The target in these notes is a DUF4143 domain-containing protein from Eubacteriales, and the sequence shown may be only one domain of it. "DUF" stands for domain of unknown function.

Target sequence: MKSISIYTITRNQNIEQLQKLEHQLSGRDYFLKIREWELESMKALTAELETCMEDVYALRFFYSFQIPRLGKEFDLLQIKEDQIVNIELKSGVVSDEAICRQLLQNRYYLSVLGRTIHSYTYISSQNRLVRLTNHDHIAEADWDELCRALK

The binder is a minibinder, a small protein of 85 residues. Both the structures and the outcomes described here were computed, and nothing was measured in a laboratory.

Starting binder sequence: GNAYLFILLAFLILSEIKDDDEIVRFLRKVVKKKGIKNSKEIGKLIKKRIEKAGKGDNEKDLKGLSEEEKARMFKVLDEVFPDDQ

Structure prediction before any mutation:
Amino acid sequence: MKSISIYTITRNQNIEQLQKLEHQLSGRDYFLKIREWELESMKALTAELETCMEDVYALRFFYSFQIPRLGKEFDLLQIKEDQIVNIELKSGVVSDEAICRQLLQNRYYLSVLGRTIHSYTYISSQNRLVRLTNHDHIAEADWDELCRALK
Amino acid sequence: GNAYLFILLAFLILSEIKDDDEIVRFLRKVVKKKGIKNSKEIGKLIKKRIEKAGKGDNEKDLKGLSEEEKARMFKVLDEVFPDDQ
Repeated sequence: MKSISIYTITRNQNIEQLQKLEHQLSGRDYFLKIREWELESMKALTAELETCMEDVYALRFFYSFQIPRLGKEFDLLQIKEDQIVNIELKSGVVSDEAICRQLLQNRYYLSVLGRTIHSYTYISSQNRLVRLTNHDHIAEADWDELCRALK
Repeated sequence: GNAYLFILLAFLILSEIKDDDEIVRFLRKVVKKKGIKNSKEIGKLIKKRIEKAGKGDNEKDLKGLSEEEKARMFKVLDEVFPDDQ
């Protein structure tokens, strides 16, 4: 599958057209079901990124990436030569413990790629960005830090 | 160690995003960095472990692999661990 521009897919308001566009851009062999809350979360994320970087349209992520034969799925992955940024999307209330468990599990699987891993969760209902620290705890995250990592 | 599980997981992830030549180049770098002997014997051992995982042995993070997935992986492994020379 191919990475896609989240800016491009968040410009479409029609879920059916969005699912067709995602299929075309990602090249996946099935149509991904995209729920309205998922689109709204990506719109909110994109809007926050626009406040701290100018080239949001150029950001590309592997969206809804699933490891074959495993039940493991990642919401957003940016994979560069020296680093990986993982952003998980939540729309509702989620405990800090659950966020931490998910990000630790994600880092475990991604670690086989041998790159520095930056792990985030964005909770759109609270406009809250958290990250996984090097001490295996979550902490409130700085949008400027995320924007610098993504550039 | 669990070098075989590491290689299998890396292959599953990379197979979704990279072509086979890119996967071979990545795995060659890993083998060199980890000091794994680049030999046909090691490649055979890894294939044997993958065959067991593909049959649903007690690897709780892995499901059985399709014949197509195994064939692709074995082709990549043959290039990573060549007969030498």

The site on the target was largely nonpolar. Tyr108, Tyr109, Val112 and Leu113 came from helices, Ile79 from a strand, and Met1, Phe62, Phe65, Gln66, Ile67, Pro68, Arg69, Leu70, Gly114 and Arg115 from loops. The two arginines added positive charge.

In the starting model, the binder's first helix did most of the work. Its Phe6, Leu9 and Ala10 lay against target Val112, Leu12 against Pro68, Ile13 against Phe65, Ile67 and Leu113, Leu14 against Leu113, and Ile17 against Phe62 and Phe65. Binder Glu16 paired backbone to backbone with target Met1. Further along, binder Phe26 met Leu113, and binder Glu69 formed a salt bridge with target Arg69. Each step below made one or more substitutions in the current lead, which at the outset was this starting design.

The opening step was a single substitution in a binder loop, Asp61 to Glu. It was about as good a predicted binder as the current lead, so the lead did not change. Asp61 had only light contact with target Leu70 and Tyr109, and Glu61 had equally light contact with Arg69 and Leu70. Since both side chains are negatively charged and sat at the edge of the interface, little may have been at stake.

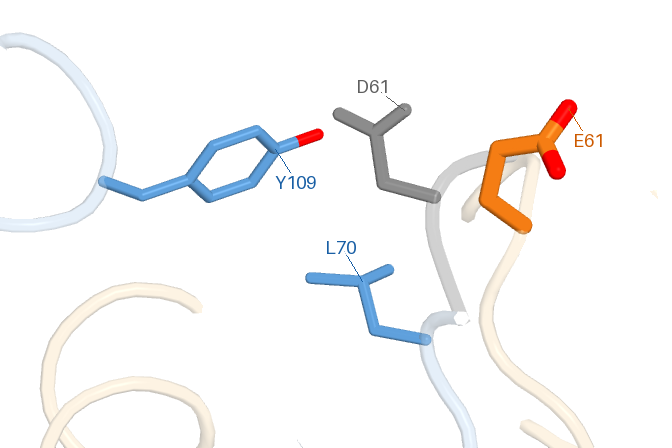
Asp61 to Glu, with the old side chain in gray, the new one in orange and target residues Leu70 and Tyr109 in blue. The close-ups each come from a single predicted structure, whose polar contacts are dashed; a bond that most other predictions lack is treated as absent in the text.

Next came Leu12 to Ile, on the first helix. This was a poorer predicted binder, and the lead stayed as it was. Leu12 had rested against target Pro68. The model did not place Ile12 reliably, so its contacts cannot account for the result. The two side chains are equal in size but differ in shape, which may have mattered here.

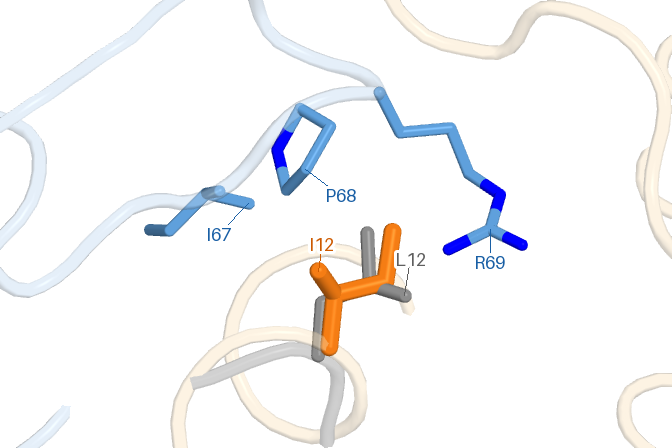
Leu12 to Ile, shown with target residues Ile67, Pro68 and Arg69.

The following step combined three substitutions: Phe6 to Asp on the first helix, and Leu62 to Ile and Leu65 to Phe in the loop before the last helix. Together they gave a better predicted binder, which became the current lead. Asp6 still lay against target Val112, as Phe6 had. Ile62 touched Arg69 and Leu70 lightly, where Leu62 had touched only Leu70. The clearest local change was at position 65, where a light contact with target Arg69 became a firm one; an aromatic ring can sit favorably against a positive charge, so this may have helped. Elsewhere, binder Leu9 and Leu12 shifted onto Leu70, giving up Ile67 and Pro68 respectively, and Phe26 gained Arg115. The step does not show which substitution mattered most.

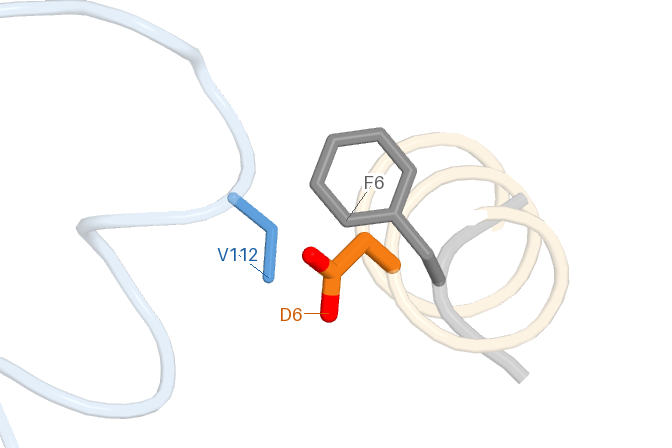
Phe6 to Asp, shown with target residue Val112.

Two substitutions were then made in this new lead, Lys33 to His on the second helix and Ile62 to Lys in the loop. The pair was a poorer predicted binder and was not kept. The Lys33 side chain had hydrogen-bonded to the backbone of target Gly114, while His33 made no steady contact. Ile62 had lightly touched Arg69 and Leu70, and Lys62 held neither. The backbone pairing between binder Lys63 and target Arg69 also disappeared. A likely factor is that Lys62 put a positive charge near the positive Arg69, though the loss at position 33 could have contributed too.

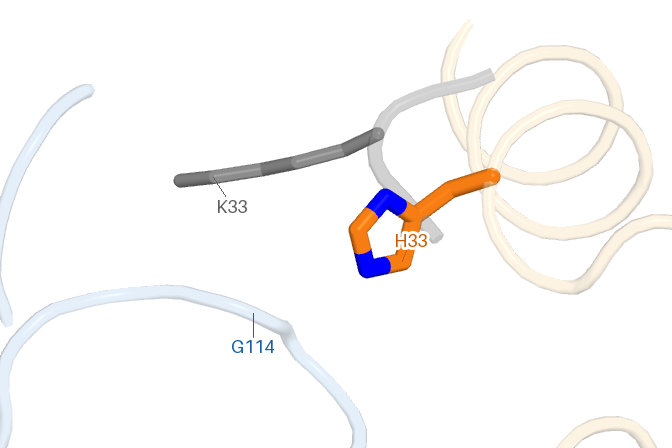
Lys33 to His, shown with target residue Gly114.

Leu14 to Arg and Ile17 to Leu, both on the first helix, were tried together. The result was a far poorer predicted binder, and the lead was unchanged. Leu14 had sat against target Leu113, and Ile17 against Phe62 and Phe65. Neither replacement was placed reliably, so the new contacts cannot be read. Arginine is large and charged, which probably suited the nonpolar surroundings of Leu113 badly, but the step does not separate the two substitutions.

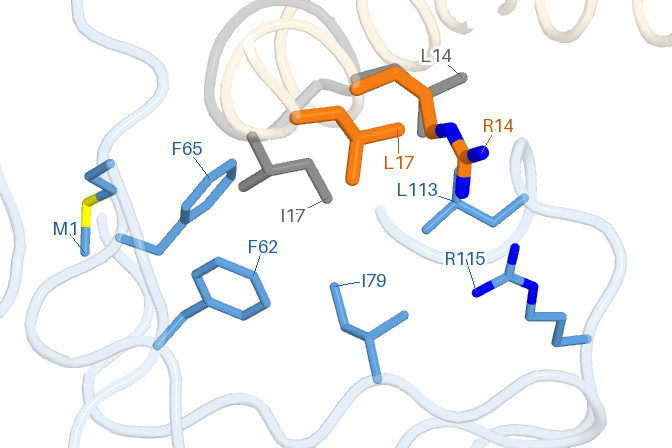
Ile17 to Leu and Leu14 to Arg, shown with target residues Met1, Phe62, Phe65, Ile79, Leu113 and Arg115.

The next pair was Val30 to Ile on the second helix and Phe74 to Tyr on the fourth. It was a better predicted binder and became the current lead. Val30 had only grazed target Val112 and Leu113, whereas the larger Ile30 settled against Leu113, a plausible source of the gain. Position 74 had no steady contact with the target before or after, so any effect of Tyr74 would have been indirect. Leu9 moved from Leu70 back to Ile67, and Leu12 lost Leu70.

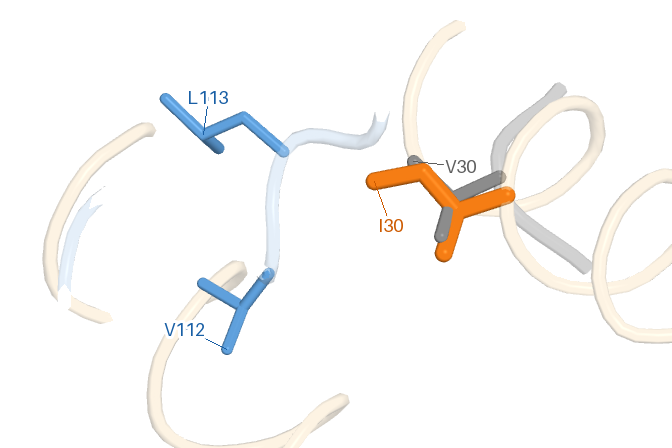
Val30 to Ile, shown with target residues Val112 and Leu113.

Leu12 to Gln and Phe26 to Asn were the next two substitutions. They made a far poorer predicted binder, and the lead held. Gln12 had light contact with target Ile67 and Leu70, much as Leu12 had with Ile67 and Pro68. Asn26 exchanged the packing of Phe26 against Arg115 for a hydrogen bond to that residue. New contacts also appeared from binder Lys18 to target Met1 and the backbone of Gly27. Against these, Asp6 lost Val112, Leu9 lost Ile67, Ile13 lost Phe65, and binder Lys29 came near the like-charged Arg115. Replacing two nonpolar side chains with polar ones probably weakened a largely nonpolar interface.

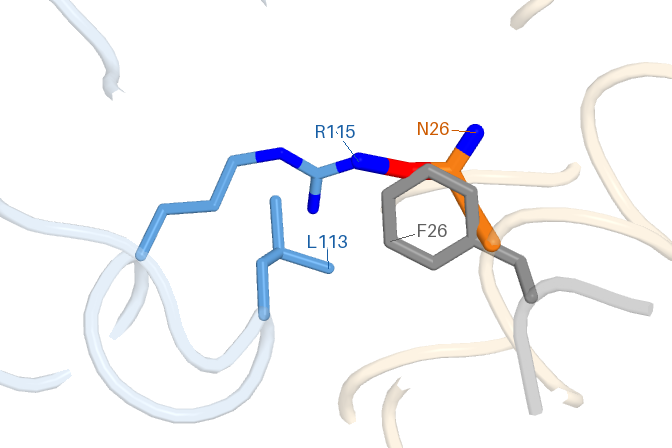
Phe26 to Asn, shown with target residues Leu113 and Arg115.

A single substitution followed, Leu14 to Ala, and it was a poorer predicted binder. The lead kept its leucine. Leu14 had rested on target Leu113, and the much smaller Ala14 had no steady contact at all. Nearby, Phe26 let go of Arg115 and Ile30 of Leu113. Because nothing else was changed, the result can be assigned to position 14, where the likely cause was lost nonpolar bulk.

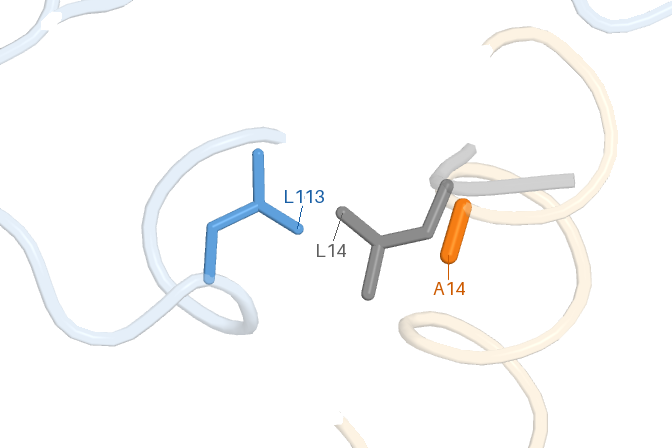
Leu14 to Ala, shown with target residue Leu113.

Ile17 to Leu returned, this time with Lys63 to Pro in the loop. The pair was a poorer predicted binder, so the lead stood. Leu17 kept Phe62 and Phe65 and added Met1, while Pro63 touched Arg69 as lightly as Lys63 had. Those contacts do not explain the drop. Binder Lys29 did approach target Arg115, and repulsion between like charges may have played a part.

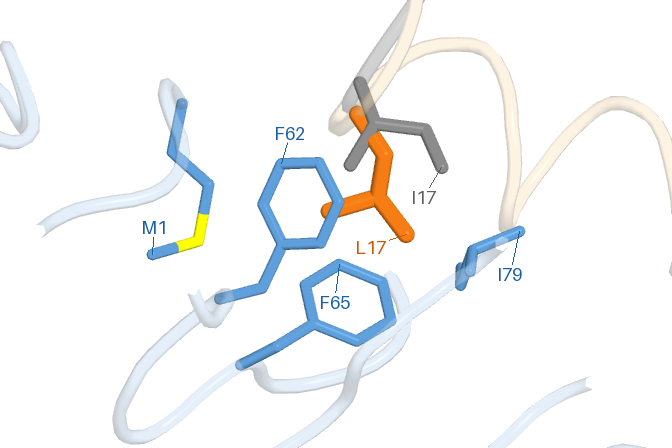
Ile17 to Leu, shown with target residues Met1, Phe62, Phe65 and Ile79.

In the next step Glu16 was changed to Ile and Phe65 to Tyr. This was a far poorer predicted binder and was set aside. Glu16 had paired through its backbone with target Met1 and lain against Met1, Phe65 and Pro68, while binder Phe65 had covered Arg69. Neither new side chain was modelled with confidence, so the contacts cannot show why the pair fared so badly, or which member was responsible.

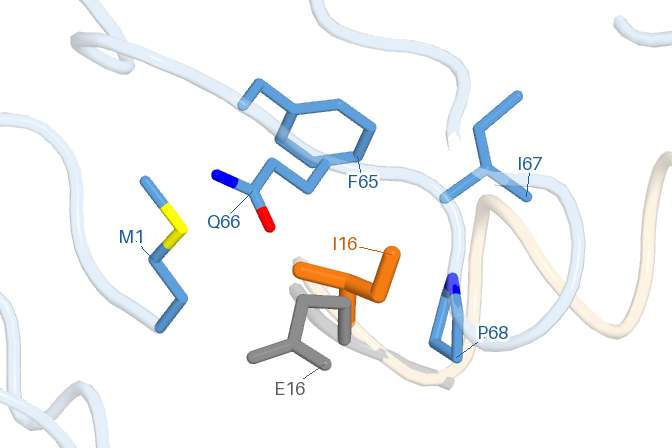
Glu16 to Ile, shown with target residues Met1, Phe65, Gln66, Ile67 and Pro68.

Phe65 to Tyr was then paired with a different change at position 16, Glu16 to Asp. Again the result was a poorer predicted binder, and the lead was retained. Asp16 kept the backbone pairing with target Met1 and the packing against Phe65 and Pro68, but no longer packed against Met1. Aspartate is shorter than glutamate, which may explain that loss. Tyr65 still lay against Arg69, although the backbone hydrogen bond from binder Gly64 to Arg69 was gone.

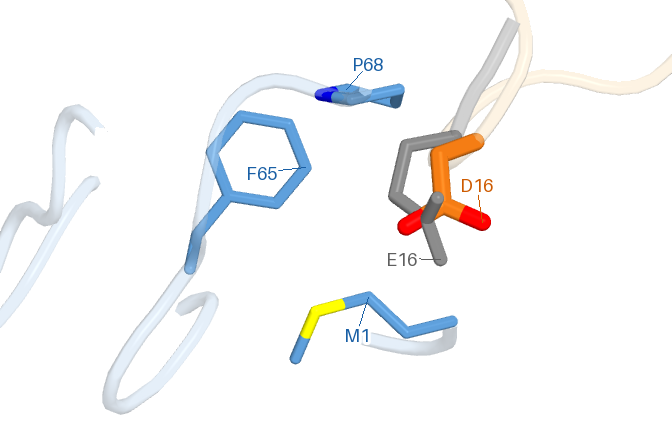
Glu16 to Asp, shown with target residues Met1, Phe65 and Pro68.

Three substitutions came next: Ile13 to Met, Glu16 to Leu and Ile62 to Leu. The combination was roughly level with the current lead as a predicted binder, and it was not carried forward. Met13 kept the partners of Ile13 and added Tyr109. Leu16 kept the backbone pairing with Met1 and every packing partner of Glu16. Leu62 kept Leu70 and added Arg69, and Leu12 gained Ile67. In the other direction, Lys29 lost a salt bridge with target Glu81, and Ile30 lost Leu113. Gains and losses may have balanced. Nonpolar side chains suit this surface, and the result gives no sign that a charge at position 16 is essential.

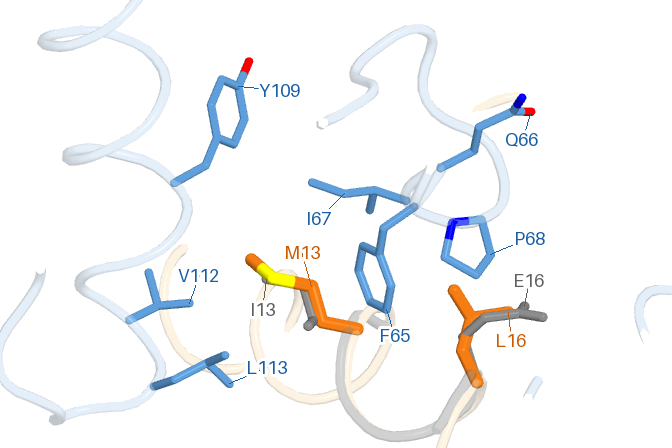
Ile13 to Met and Glu16 to Leu, shown with target residues Phe65, Gln66, Ile67, Pro68, Tyr109, Val112 and Leu113.

Asp61 to Glu reappeared alongside Gly64 to Ala, both in the loop. This pair was a better predicted binder and became the current lead. Glu61 added a light touch on Leu70 to the one on Arg69. Ala64 gave up the backbone hydrogen bond to Arg69 and only brushed that residue, and Ile30 lost Leu113, so the contacts do not explain the gain. Alanine is less flexible than glycine, and a steadier loop is one possibility. Asp61 to Glu alone had made little difference in the starting design, which hints at position 64 without proving it.

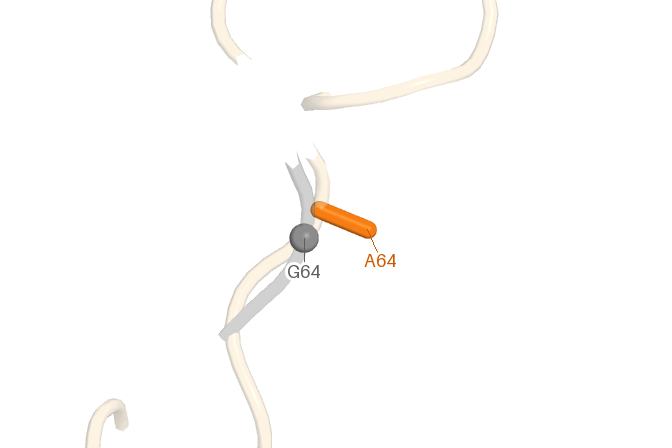
Gly64 to Ala, where no target residue is close enough to be drawn.

Lys60 to Val, a single loop substitution, was made in that lead. It was a better predicted binder and took over as the current lead. Lys60 had made no steady contact, while Val60 lightly met target Leu70, Tyr108 and Tyr109. An uncharged, nonpolar side chain probably suits those neighbors better than lysine. The gain came even though the Lys33 side chain lost its hydrogen bond to the backbone of Gly114.

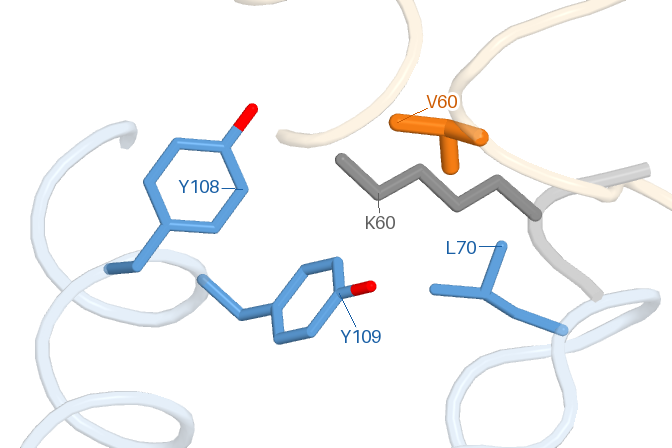
Lys60 to Val, shown with target residues Leu70, Tyr108 and Tyr109.

Position 17 was then tested alone, with Ile17 to Val. The change gave a poorer predicted binder, and isoleucine stayed in the lead. Val17 met the same two target residues, Phe62 and Phe65, and Lys33 even regained its bond to Gly114. Valine is slightly smaller, so it may have filled the space against the two rings less fully.

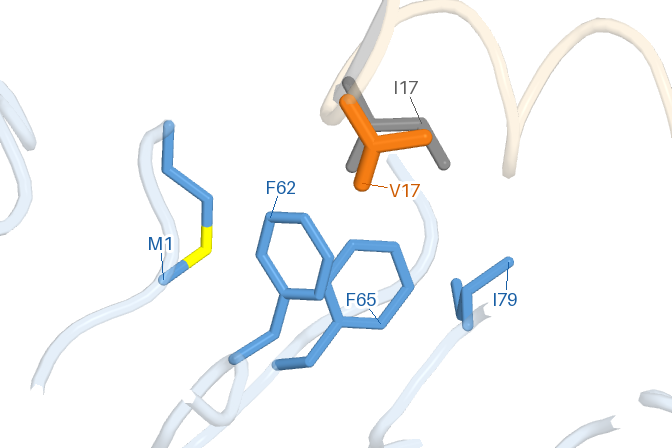
Ile17 to Val, shown with target residues Met1, Phe62, Phe65 and Ile79.

Ile17 to Leu was next joined by Lys33 to Gln. This too was a poorer predicted binder, and the lead did not move. Leu17 kept both phenylalanines, and the Gln33 side chain hydrogen-bonded to the backbone of Gly114, which Lys33 had only touched. Lys29 formed a salt bridge with target Glu81 but also came close to the like-charged Arg115. On balance the listed contacts do not account for the decline.

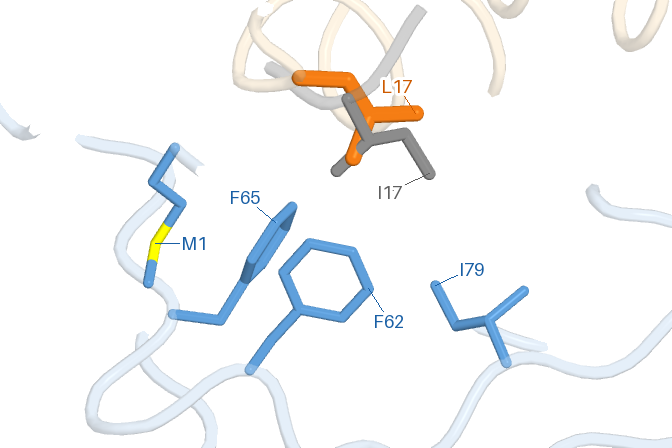
Ile17 to Leu, shown with target residues Met1, Phe62, Phe65 and Ile79.

Glu61 to His was a single substitution, and it was about equal to the current lead as a predicted binder. The lead kept Glu61. His61 had the same light contacts with Arg69 and Leu70, and Lys33 again bonded to the backbone of Gly114. A side chain so loosely engaged probably has little influence, whatever its charge.

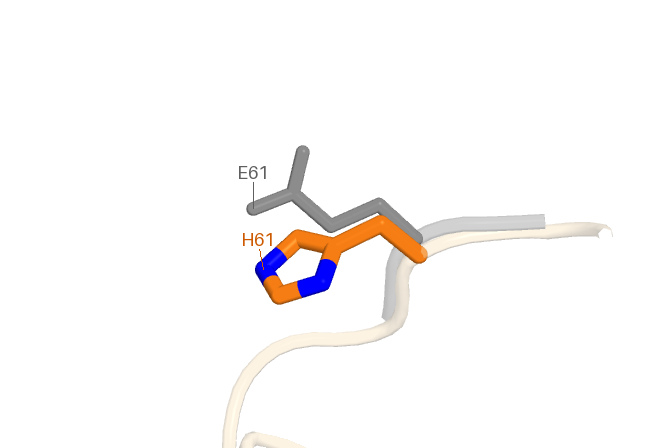
Glu61 to His, where no target residue is close enough to be drawn.

Ile17 to Leu was also combined with Phe26 to Met. The outcome was a poorer predicted binder, leaving the lead in place. Leu17 held Phe62 and Phe65 as before. Phe26 had packed against Leu113 and Arg115, but Met26 made only light contact with Ile79 and Arg115. Ile13 gained Tyr109, Glu16 gained Ile67 and binder Arg25 formed a salt bridge with Glu81, while Leu9 lost Tyr109. Methionine has no aromatic ring, and the weaker hold at position 26 may have outweighed the gains.

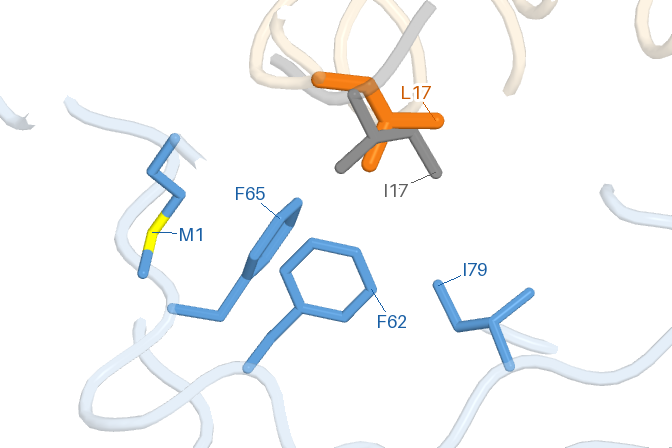
Ile17 to Leu, shown with target residues Met1, Phe62, Phe65 and Ile79.

Leu12 to Phe was paired with Phe65 to Leu. Together they made a poorer predicted binder, and the lead remained. Leu12 had rested on Ile67, whereas the bulkier Phe12 lay against Arg69 and Leu70 instead. Leu65 still packed against Arg69, but without an aromatic ring to set against its charge. Either change could have contributed.

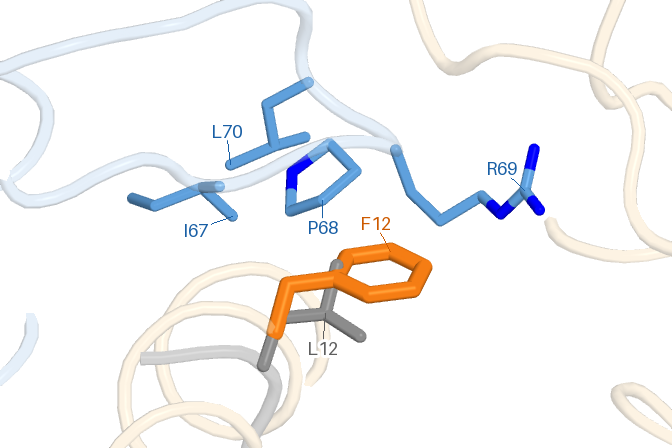
Leu12 to Phe, shown with target residues Ile67, Pro68, Arg69 and Leu70.

No later design displaced the lead that gained Val60, so that is the best of the series. It carries Asp6, Ile30, Val60, Glu61, Ile62, Ala64, Phe65 and Tyr74, and it is a far better predicted binder than the starting design.

Final binder sequence: GNAYLDILLAFLILSEIKDDDEIVRFLRKIVKKKGIKNSKEIGKLIKKRIEKAGKGDNEVEIKAFSEEEKARMYKVLDEVFPDDQ

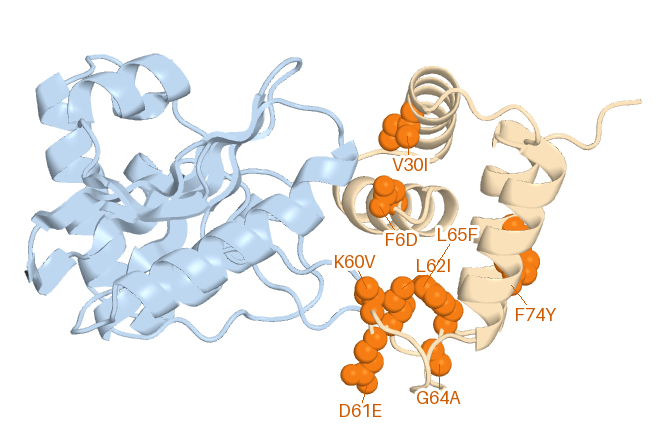
The whole final complex, with the target in pale blue, the binder in pale orange and the side chains that differ from the start as orange spheres.

What the predictions favor for this target is a first helix with a well-fitted nonpolar face. Position 17 should stay isoleucine: valine alone did worse, and leucine did worse in every combination tried. Position 14 needs leucine's bulk against target Leu113, since alanine alone was poorer and arginine appeared in a far poorer pair. Position 12 favors leucine, as isoleucine alone was poorer, and glutamine and phenylalanine both came in losing pairs. Position 13 is nonpolar, and methionine was tolerated there in a mixed step. At position 16, the backbone pairing with Met1 survived as Glu, Asp or Leu, so the side chain's charge does not look essential.

On the second helix, phenylalanine at position 26 is the best-supported choice, facing Leu113 and Arg115, though both alternatives were tested alongside other changes. Isoleucine at position 30 came with a gain, also in a pair.

In the loop, the clearest lesson is valine at position 60, which helped on its own beside Leu70 and the two tyrosines. Phenylalanine at position 65 is favored against Arg69, and alanine at 64 is promising, but neither was isolated. Position 61 accepts Asp, Glu or His with little effect. Glu69 keeps its salt bridge with Arg69 and was never varied.

The things to avoid are polar or charged side chains in the nonpolar contacts of the first two helices, trimmed side chains at positions 14 and 17, and probably extra positive charge near Arg69 or Arg115. Asp6, which arrived within an improving trio, is a reminder that such rules have exceptions at the edge. A new hydrogen bond is also not proof of progress, because several poorer designs gained one.